This tutorial follows a nanobody, a small single-domain antibody, as its sequence is altered to suit one target: a four helix bundle protein from Flavobacteriaceae. The sequence used may be a single domain of that protein.

Target sequence: MIQKGFENLIAWQKARAVNKMTYELGQTSTSKRETVLEKQLRRTAVSISSNIAEGCGRRSKKEFIRFSDIAKGSCNELKSQLYLAVDVNHITQEEFEETFALTDEVSKAIFGLMKHLGKTK

The site lies mostly on helices. It is rich in acid, with Glu24, Glu94, Glu95, Glu97, Glu98, Asp104 and Glu105, but greasy side chains sit among the acids: Met21, Leu25, Phe100, Ala101 and Leu102. Lys20 and Lys108 add some positive charge.

Structures and outcomes here are all computed: each verdict is a forecast of how binding shifts, and nobody has measured it. Each step tests its swaps on the incumbent, the best design so far. Binder residues are counted straight along the chain, not by an antibody numbering scheme.

Starting binder: EVQLVESGGGLVQPGGSLRLSCAASGFTSSFGIMSWVRQAPGKGLEWVSYIILRAGITNYADSVKGRFTISRDNSKNTLYLQMNSLRAEDTASYYCARGHPQYSKNIVWGQGTLVTVSS

A model of the two together, with the target as the first chain:
């Protein structure tokens, strides 16, 4: 059996879906060039999944919690950026709602993970 | 313009199963968030479940986790709620909604379908 640590984490699976969604945002306009805002959204989304995976790969629960906390911070950053994106009509209200809700789901999953790790010695 | 029509409610014994349907029309987009909400007699609204349509990601209230399943047909504007292991406290009017109060400015509601769980 292939060892699949971070791929089994609900938080990572949902973060993967957030990444996909950030590349699908704004596709109804043009796909000729990536705006500054689109680039920032995508960078922030990658940070979420990347930090979860890196934390999972560390040898200690303390490091895992630390990287998970960074990922949770990136969830808040992405939420803030989504408000800007919808406010300036770079994304639709529906795109905002879906991506924001999924990001919130990731944040909740990360919190649950951190809580679990903090309870085990 | 957006219309939601629920069906599938009725009387069922405790431990039984029921599937609710919500036919949707008039959407400006096939994506978004859809929800099931219930209101027990004399109680406030309880958000039972939602689905992020594009991602297929679902969420459930703790009171129904493991018993209820929200779903949608790939090609349809139809939302489902499969309710298993029903209990008396599941008795409520069940509403389909487009949106979620935490994430949406505007919510479109159906008329509701009554589910009664009783011997």
């Amino acid at each position: 059996m292939i060892q699949k640590g971070f791929e089994n984490l609900i938080a990572w699976q949902k973060a993967r879906a957030v990444n996909k969604m950030t590349y699908e945002l704004g596709q109804t306009s043009t796909s000729k060039r990536e705006t500054v805002l689109e680039k920032q959204l995508r960078r922030t989304a990658v940070s979420i999944s990347s930090n979860i995976a890196e934390g999972c790969g560390r040898r200690s629960k303390k490091e895992f919690i630390r990287f998970s906390d960074i990922a949770k911070g990136s969830c808040n950053e992405l939420k803030s950026q989504l408000y800007l994106a919808v406010d300036v009509n770079h994304i639709t209200q529906e795109e905002f709602e879906e991506t924001f809700a999924l990001t919130d789901e990731v944040s909740k999953a990360i919190f649950g993970l951190m809580k679990h790790l903090g309870k085990t010695k | 313009e957006v219309q939601l029509v629920e069906s599938g409610g009725g009387l069922v014994q405790p431990g039984g199963s029921l599937r609710l349907s919500c036919a949707a029309s008039g959407f400006t987009s096939s994506f978004g968030i859809m929800s099931w909400v219930r209101q027990a007699p004399g109680k406030g609204l309880e958000w039972v479940s939602y689905i992020i349509l594009r991602a297929g990601i679902t969420n459930y209230a703790d009171s129904v986790k493991g018993r209820f399943t929200i779903s949608r047909d790939n090609s349809k504007n139809t939302l489902y709620l499969q309710m298993n292991s029903l209990r008396a406290e599941d008795t409520a009017s069940y509403y389909c909604a487009r949106g979620h109060p935490q994430y949406s400015k505007n919510i479109v509601w159906g008329q509701g379908t009554l589910v009664t769980v009783s011997s």

Q: Step 1 makes three swaps in the binder: glycine 32 to glutamate in the first loop, arginine 54 to leucine in the second, and glutamine 102 to leucine in the third. Gly32 offers a backbone hydrogen bond to the target's Glu98, Arg54 forms a salt bridge with Glu24 and lies against Met21, and Gln102 hydrogen-bonds to Asp104. What happens to binding?

A: The trio is far less likely to bind, by the model, so the incumbent stays. The backbone bond at 32 survives, but Leu54 has no salt bridge and Leu102 no steady contact. A likely reason is charge: the group removes a positive side chain and adds a negative one at an acidic site.

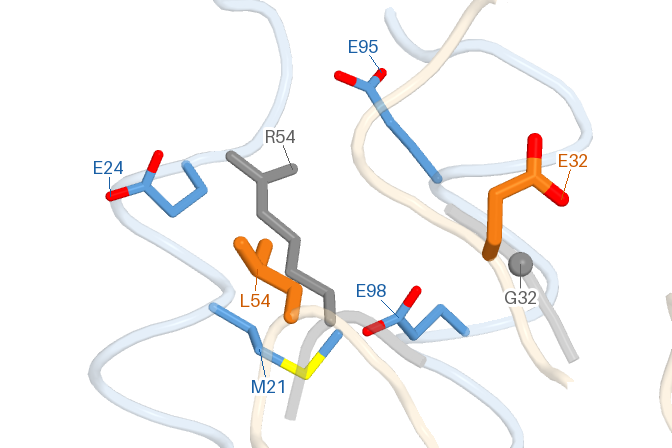
Close-up of arginine 54 to leucine and glycine 32 to glutamate, old side chains gray, new ones orange, and the target's Met21, Glu24, Glu95 and Glu98 blue. Throughout, dashed lines are the polar contacts of just the one model drawn; some don't hold up in repeat predictions, and the text doesn't count them.

Q: Step 2 swaps leucine 53 to phenylalanine in the second loop and proline 101 to arginine in the third. Leu53 only grazes the target's Glu98, and Pro101 has no steady contact. Can such peripheral positions matter?

A: Predicted affinity is higher, and both swaps are carried forward. Yet Phe53 still only grazes Glu98, and Arg101 touches nothing steadily. The contacts do not explain the gain, nor say which swap earns it.

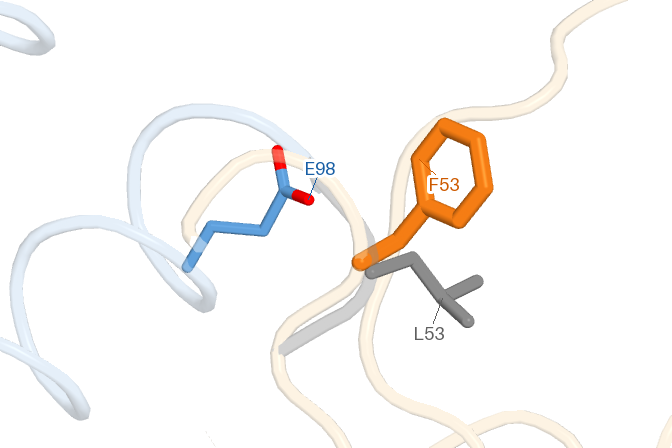
Close-up of leucine 53 to phenylalanine beside the target's Glu98.

Q: Step 3 is a lone swap, serine 104 to leucine in the third loop. Ser104 hydrogen-bonds to the target's Glu97. Is a larger, greasier side chain a fair trade?

A: Computed binding goes down sharply, and the incumbent stays. Leu104 rests against Glu97 without the hydrogen bond, which a hydrocarbon side chain cannot make. That loss probably matters more than the new contact, even though the binder's Arg98 now forms a salt bridge with Glu97.

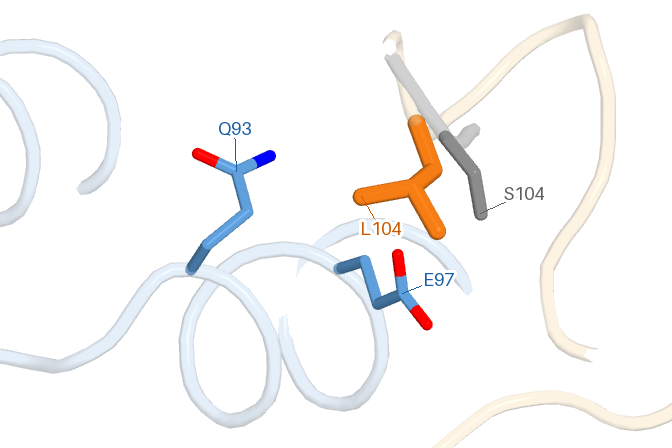
Close-up of serine 104 to leucine, with the target's Gln93 and Glu97.

Q: Step 4 pairs asparagine 59 to lysine, at the edge of the second loop, with arginine 98 to proline, at the start of the third. Asn59 hydrogen-bonds to the target's Glu105, while Arg98 forms a salt bridge with Glu94. How does the pair fare?

A: It is predicted to diminish binding greatly, and neither swap is kept. The model settles on no trustworthy arrangement, so new contacts cannot be read. Losing Arg98's charge opposite Glu94 may contribute, but the two swaps are not separated.

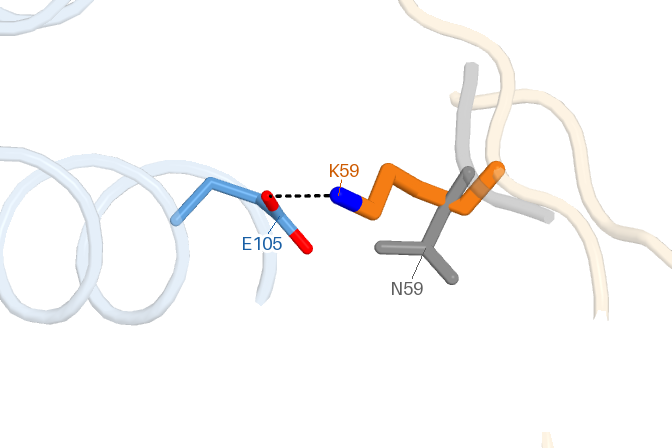
Close-up of asparagine 59 to lysine, with the target's Glu105.

Q: Step 5 swaps alanine 55 to arginine in the second loop and lysine 105 to asparagine in the third. Ala55 lightly brushes the target's Met21 and Leu102; Lys105 does the same to Gln93 and Glu97. Would longer reach at 55 pay?

A: By the model, this version is less likely to bind, and the incumbent holds. That is surprising, because Arg55 gains a salt bridge with Glu24 and Asn105 a hydrogen bond to Gln93. Asn59 loses its bond to Glu105, which may be part of the cost.

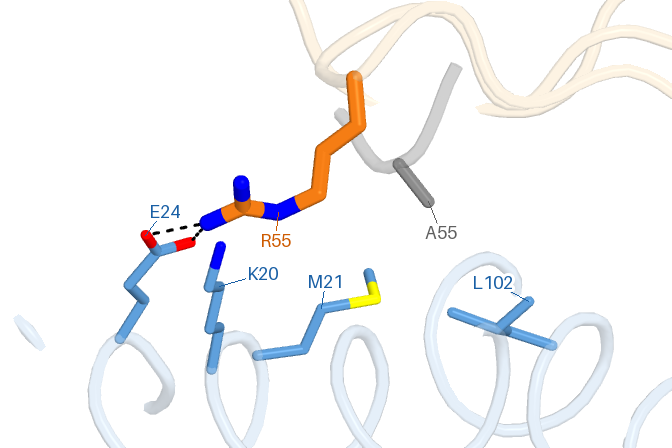
Close-up of alanine 55 to arginine, with the target's Lys20, Met21, Glu24 and Leu102.

Q: Step 6 swaps isoleucine 57 to tryptophan in the second loop and tyrosine 103 to arginine in the third. Ile57 lies on the target's Leu102. Tyr103 covers Phe100, Ala101 and Asp104, and hydrogen-bonds to Asp104. What do the two swaps do together?

A: Predicted affinity is much lower, and the incumbent remains. Trp57 spreads over Lys14, Ala17, Leu102 and Glu105, but Arg103 keeps only Phe100. Arginine has no aromatic ring to lay on this greasy patch, a plausible reason for the drop.

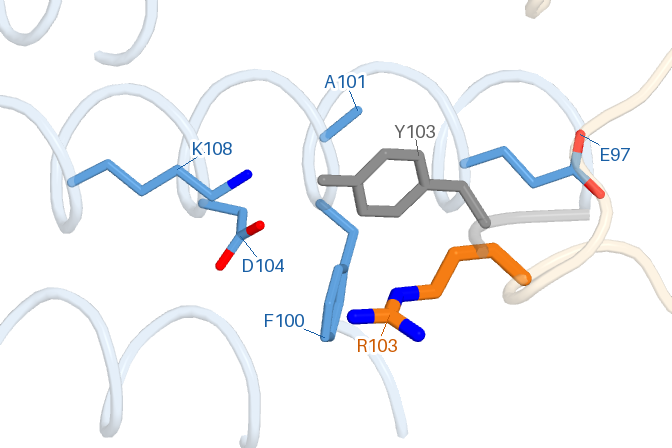
Close-up of tyrosine 103 to arginine, with the target's Glu97, Phe100, Ala101, Asp104 and Lys108.

Q: Step 7 returns phenylalanine 53 to leucine, and swaps histidine 100 to asparagine and isoleucine 107 to proline in the third loop. Phe53 grazes the target's Glu98; the other two have no steady contact. Does anything change?

A: Computed binding goes up, and all three swaps join the incumbent. None gains a firm contact of its own. Elsewhere, the binder's Ser29 and Phe31 now meet Glu94, while Gln102 loses its bond to Asp104. The contacts leave the cause open.

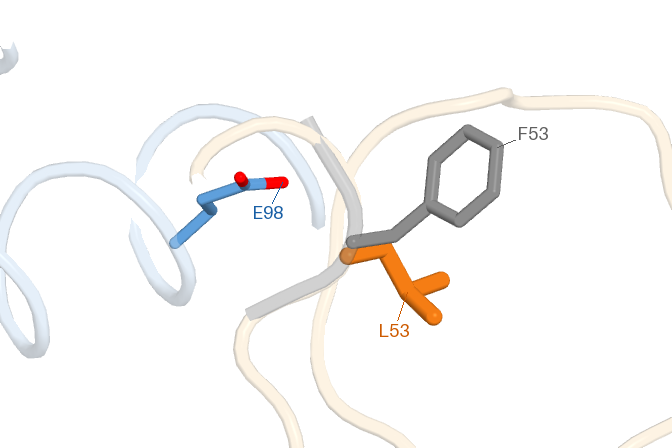
Close-up of phenylalanine 53 to leucine, with the target's Glu98.

Q: Step 8 is another lone swap, isoleucine 52 to leucine in the second loop. Ile52 rests on the target's Glu98 and Ala101. Can so close a relative make a difference?

A: It is predicted to boost binding, and Leu52 is carried forward. It now touches Glu98 and Leu102, and nearby Tyr50 also settles against Glu105. Leucine is as greasy as isoleucine but branches differently, which may suit this pocket better.

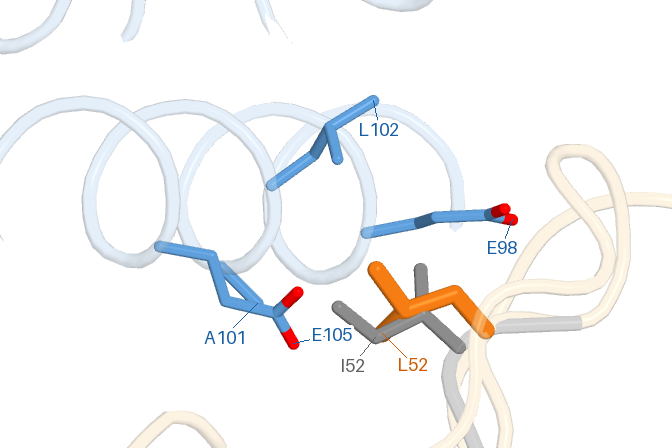
Close-up of isoleucine 52 to leucine, with the target's Glu98, Ala101, Leu102 and Glu105.

Q: Step 9 swaps serine 29 to tryptophan in the first loop. Ser29 sits against the target's Glu94. What does a large aromatic side chain do here?

A: Predicted affinity is essentially unchanged, so the incumbent stays. Trp29 has no steady contact with the target, which suggests that Ser29's touch on Glu94 counts for little.

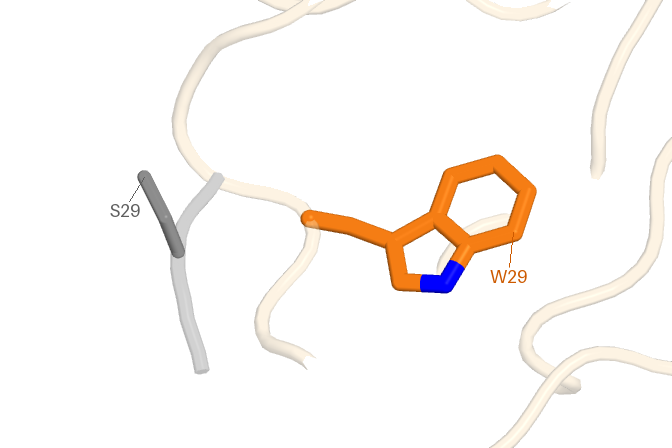
Close-up of serine 29 to tryptophan, with the old binder laid onto the new pose and no target residue close enough to be drawn.

Q: Step 10 combines glycine 32 to alanine and isoleucine 33 to glycine in the first loop with tyrosine 103 to phenylalanine in the third. Gly32 gives the backbone bond to the target's Glu98, Ile33 lies on Glu97 and Glu98, and Tyr103 holds Phe100, Ala101 and Asp104. How much do these small trims matter?

A: The trimmed design is far less likely to bind, by the model, and is dropped. No reliable arrangement emerges, so contacts cannot be compared. Gly33 has no side chain to cover the target and Phe103 no hydroxyl for Asp104; either loss could contribute.

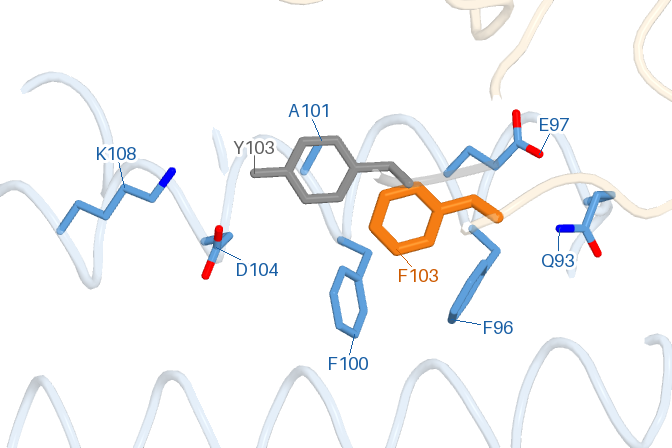
Close-up of tyrosine 103 to phenylalanine, with the target's Gln93, Phe96, Glu97, Phe100, Ala101, Asp104 and Lys108.

Q: Step 11 swaps serine 30 to asparagine and isoleucine 33 to threonine in the first loop, and arginine 54 to histidine in the second. Ser30 grazes the target's Glu98, Ile33 covers Glu97 and Glu98, and Arg54 pairs with Glu24 beside Met21. Do more polar or shorter side chains serve?

A: Computed binding goes down by a large margin, and the incumbent stands. His54 still meets Met21 and hydrogen-bonds to Glu24, but Thr33 merely grazes Glu97. The smaller, more polar threonine probably gives poorer cover, though the swaps come as a set.

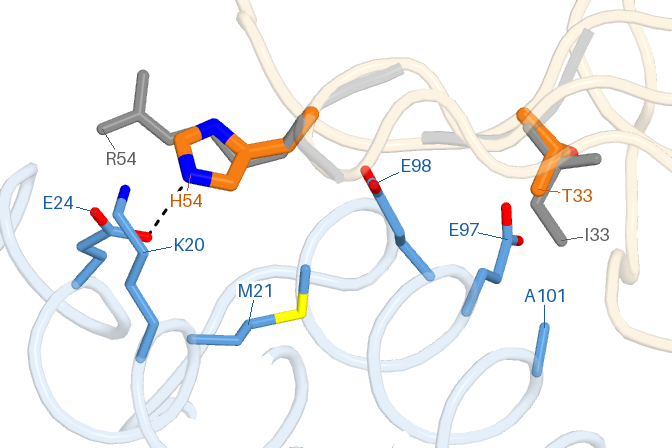
Close-up of arginine 54 to histidine and isoleucine 33 to threonine, with the target's Lys20, Met21, Glu24, Glu97, Glu98 and Ala101.

Q: Step 12 stays in the first loop: serine 29 to phenylalanine, glycine 32 to tyrosine and isoleucine 33 to threonine. The old residues touch the target's Glu94, bond to Glu98 through the backbone, and cover Glu97 and Glu98, in that order. Can the loop take all three?

A: This set is predicted to diminish binding strongly, and none of it is kept. Again the modelled pose is too uncertain to read. Bulky Tyr32 in place of glycine may be hard to fit, but no single swap can be blamed.

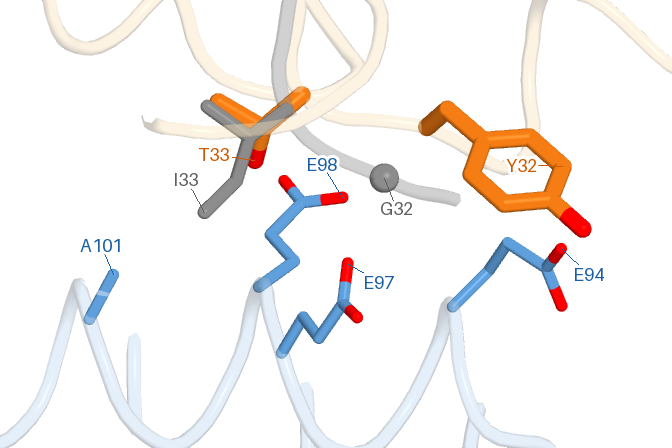
Close-up of isoleucine 33 to threonine and glycine 32 to tyrosine, with the variant laid onto the earlier design's pose and the target's Glu94, Glu97, Glu98 and Ala101.

Q: Step 13 swaps phenylalanine 31 to histidine, glycine 32 to tyrosine and leucine 53 to tyrosine. Phe31 covers the target's Met21, Glu24, Leu25, Glu94 and Glu95, while Gly32 and Leu53 each make a backbone hydrogen bond to Glu98. Do the added tyrosines pay their way?

A: Predicted affinity is far lower, and the incumbent is untouched. Tyr32 and Tyr53 do reach Glu94, but His31 hardly meets it and leaves the rest. Histidine is smaller and more polar than phenylalanine, so lost greasy cover is a reasonable suspect.

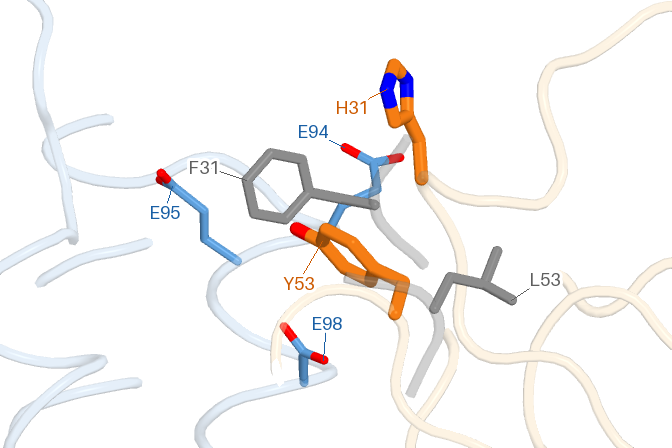
Close-up of phenylalanine 31 to histidine and leucine 53 to tyrosine, with the old binder laid onto the new pose and the target's Glu94, Glu95 and Glu98.

Q: Step 14 swaps serine 29 to lysine, isoleucine 33 to valine and leucine 53 to valine. Ser29 touches the target's Glu94, Ile33 covers Glu97 and Glu98, and Leu53 bonds to Glu98 through its backbone. Is a little less bulk acceptable?

A: The model rates this version less likely to bind, and the incumbent stays. Val53 keeps the backbone bond, Lys29 finds no steady partner, and Val33 keeps Glu97 but loses Glu98. Valine's shorter side chain may explain part of the drop.

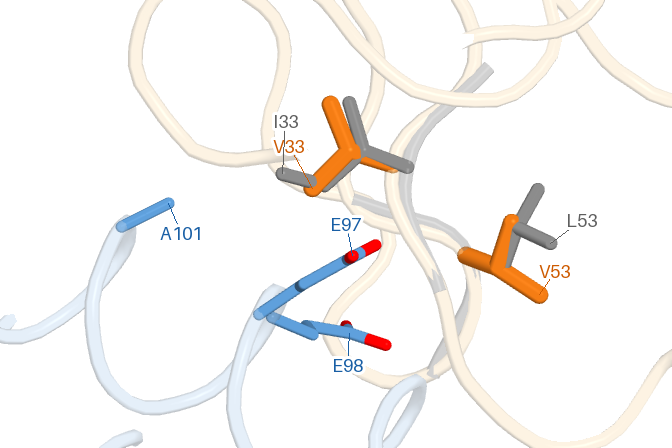
Close-up of isoleucine 33 to valine and leucine 53 to valine, with the target's Glu97, Glu98 and Ala101.

Q: Step 15 swaps tyrosine 50 to glutamate and alanine 55 to valine in the second loop, and serine 104 to glutamate in the third. Tyr50 hydrogen-bonds to the target's Glu105, Ala55 bonds to Glu98 through its backbone, and Ser104 hydrogen-bonds to Glu97. What do two new acids do?

A: Computed binding goes down heavily, and all three swaps are discarded. Val55 gains Met21, but Glu50 now faces Glu105 and Glu104 only grazes Glu97. Repulsion between like charges is the likely problem.

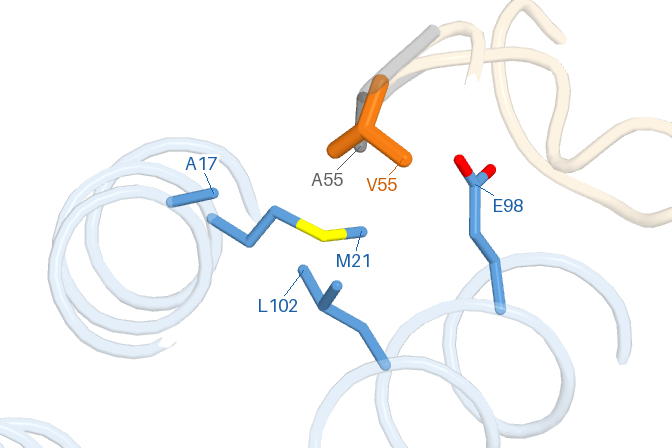
Close-up of alanine 55 to valine, with the target's Ala17, Met21, Glu98 and Leu102.

Q: Step 16 swaps arginine 54 to lysine and serine 104 to aspartate. Arg54 forms the salt bridge with the target's Glu24, and Ser104 the hydrogen bond to Glu97. Does keeping the positive charge at 54 suffice?

A: This pair is predicted to diminish binding, and the incumbent stays. Lys54 still lies on Met21 and Glu24 but shows no salt bridge, while Asp104 puts a negative charge close to Glu97. That clash of charges may be the larger cost, though the pair is not separated.

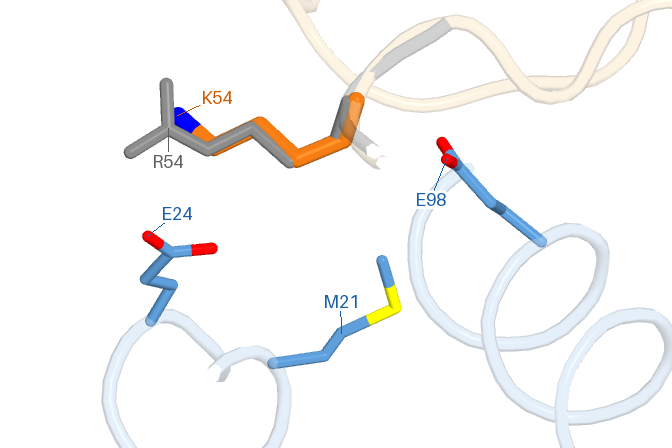
Close-up of arginine 54 to lysine, with the target's Met21, Glu24 and Glu98.

The overall best is therefore the design from step 8. It differs from the start by leucine 52, asparagine 100, arginine 101 and proline 107, and the model rates it far more likely to bind than the starting design.

Final binder: EVQLVESGGGLVQPGGSLRLSCAASGFTSSFGIMSWVRQAPGKGLEWVSYILLRAGITNYADSVKGRFTISRDNSKNTLYLQMNSLRAEDTASYYCARGNRQYSKNPVWGQGTLVTVSS

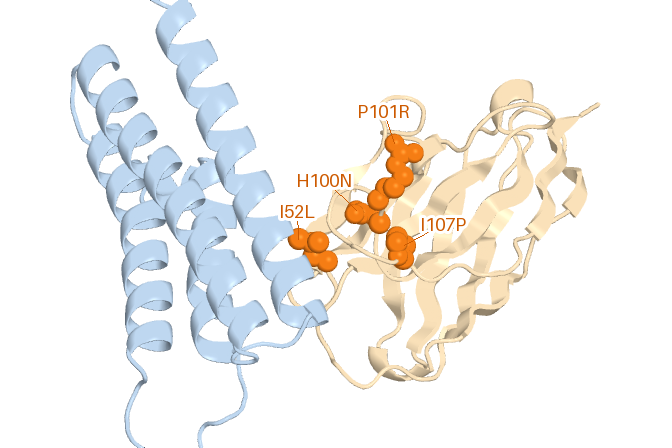
The whole final complex, target pale blue and binder pale orange, with the side chains that differ from the start as orange spheres.

What does this target want from a binder? The predictions favor greasy cover among the acids: phenylalanine at 31, isoleucine at 33, and leucine at 52, where a lone swap supports it. They favor tyrosine at 103, which joins an aromatic ring to a hydrogen bond with Asp104, and arginine at 54 and 98, facing Glu24 and Glu94. Serine 104 has the clearest case: leucine alone costs a great deal, and both acids tried there sit in losing sets. Glycine 32 and alanine 55 also look best left small. Apart from 52 and 104, these preferences rest on swaps made in company, so they remain tentative.

Position 29 looks forgiving, since tryptophan alone changes little there. The main thing to avoid is new negative charge facing the acidic helices: every step that adds it at 32, 50 or 104 loses. Extra contacts are no guarantee either, as arginine 55 and tryptophan 57 both appear in losing pairs.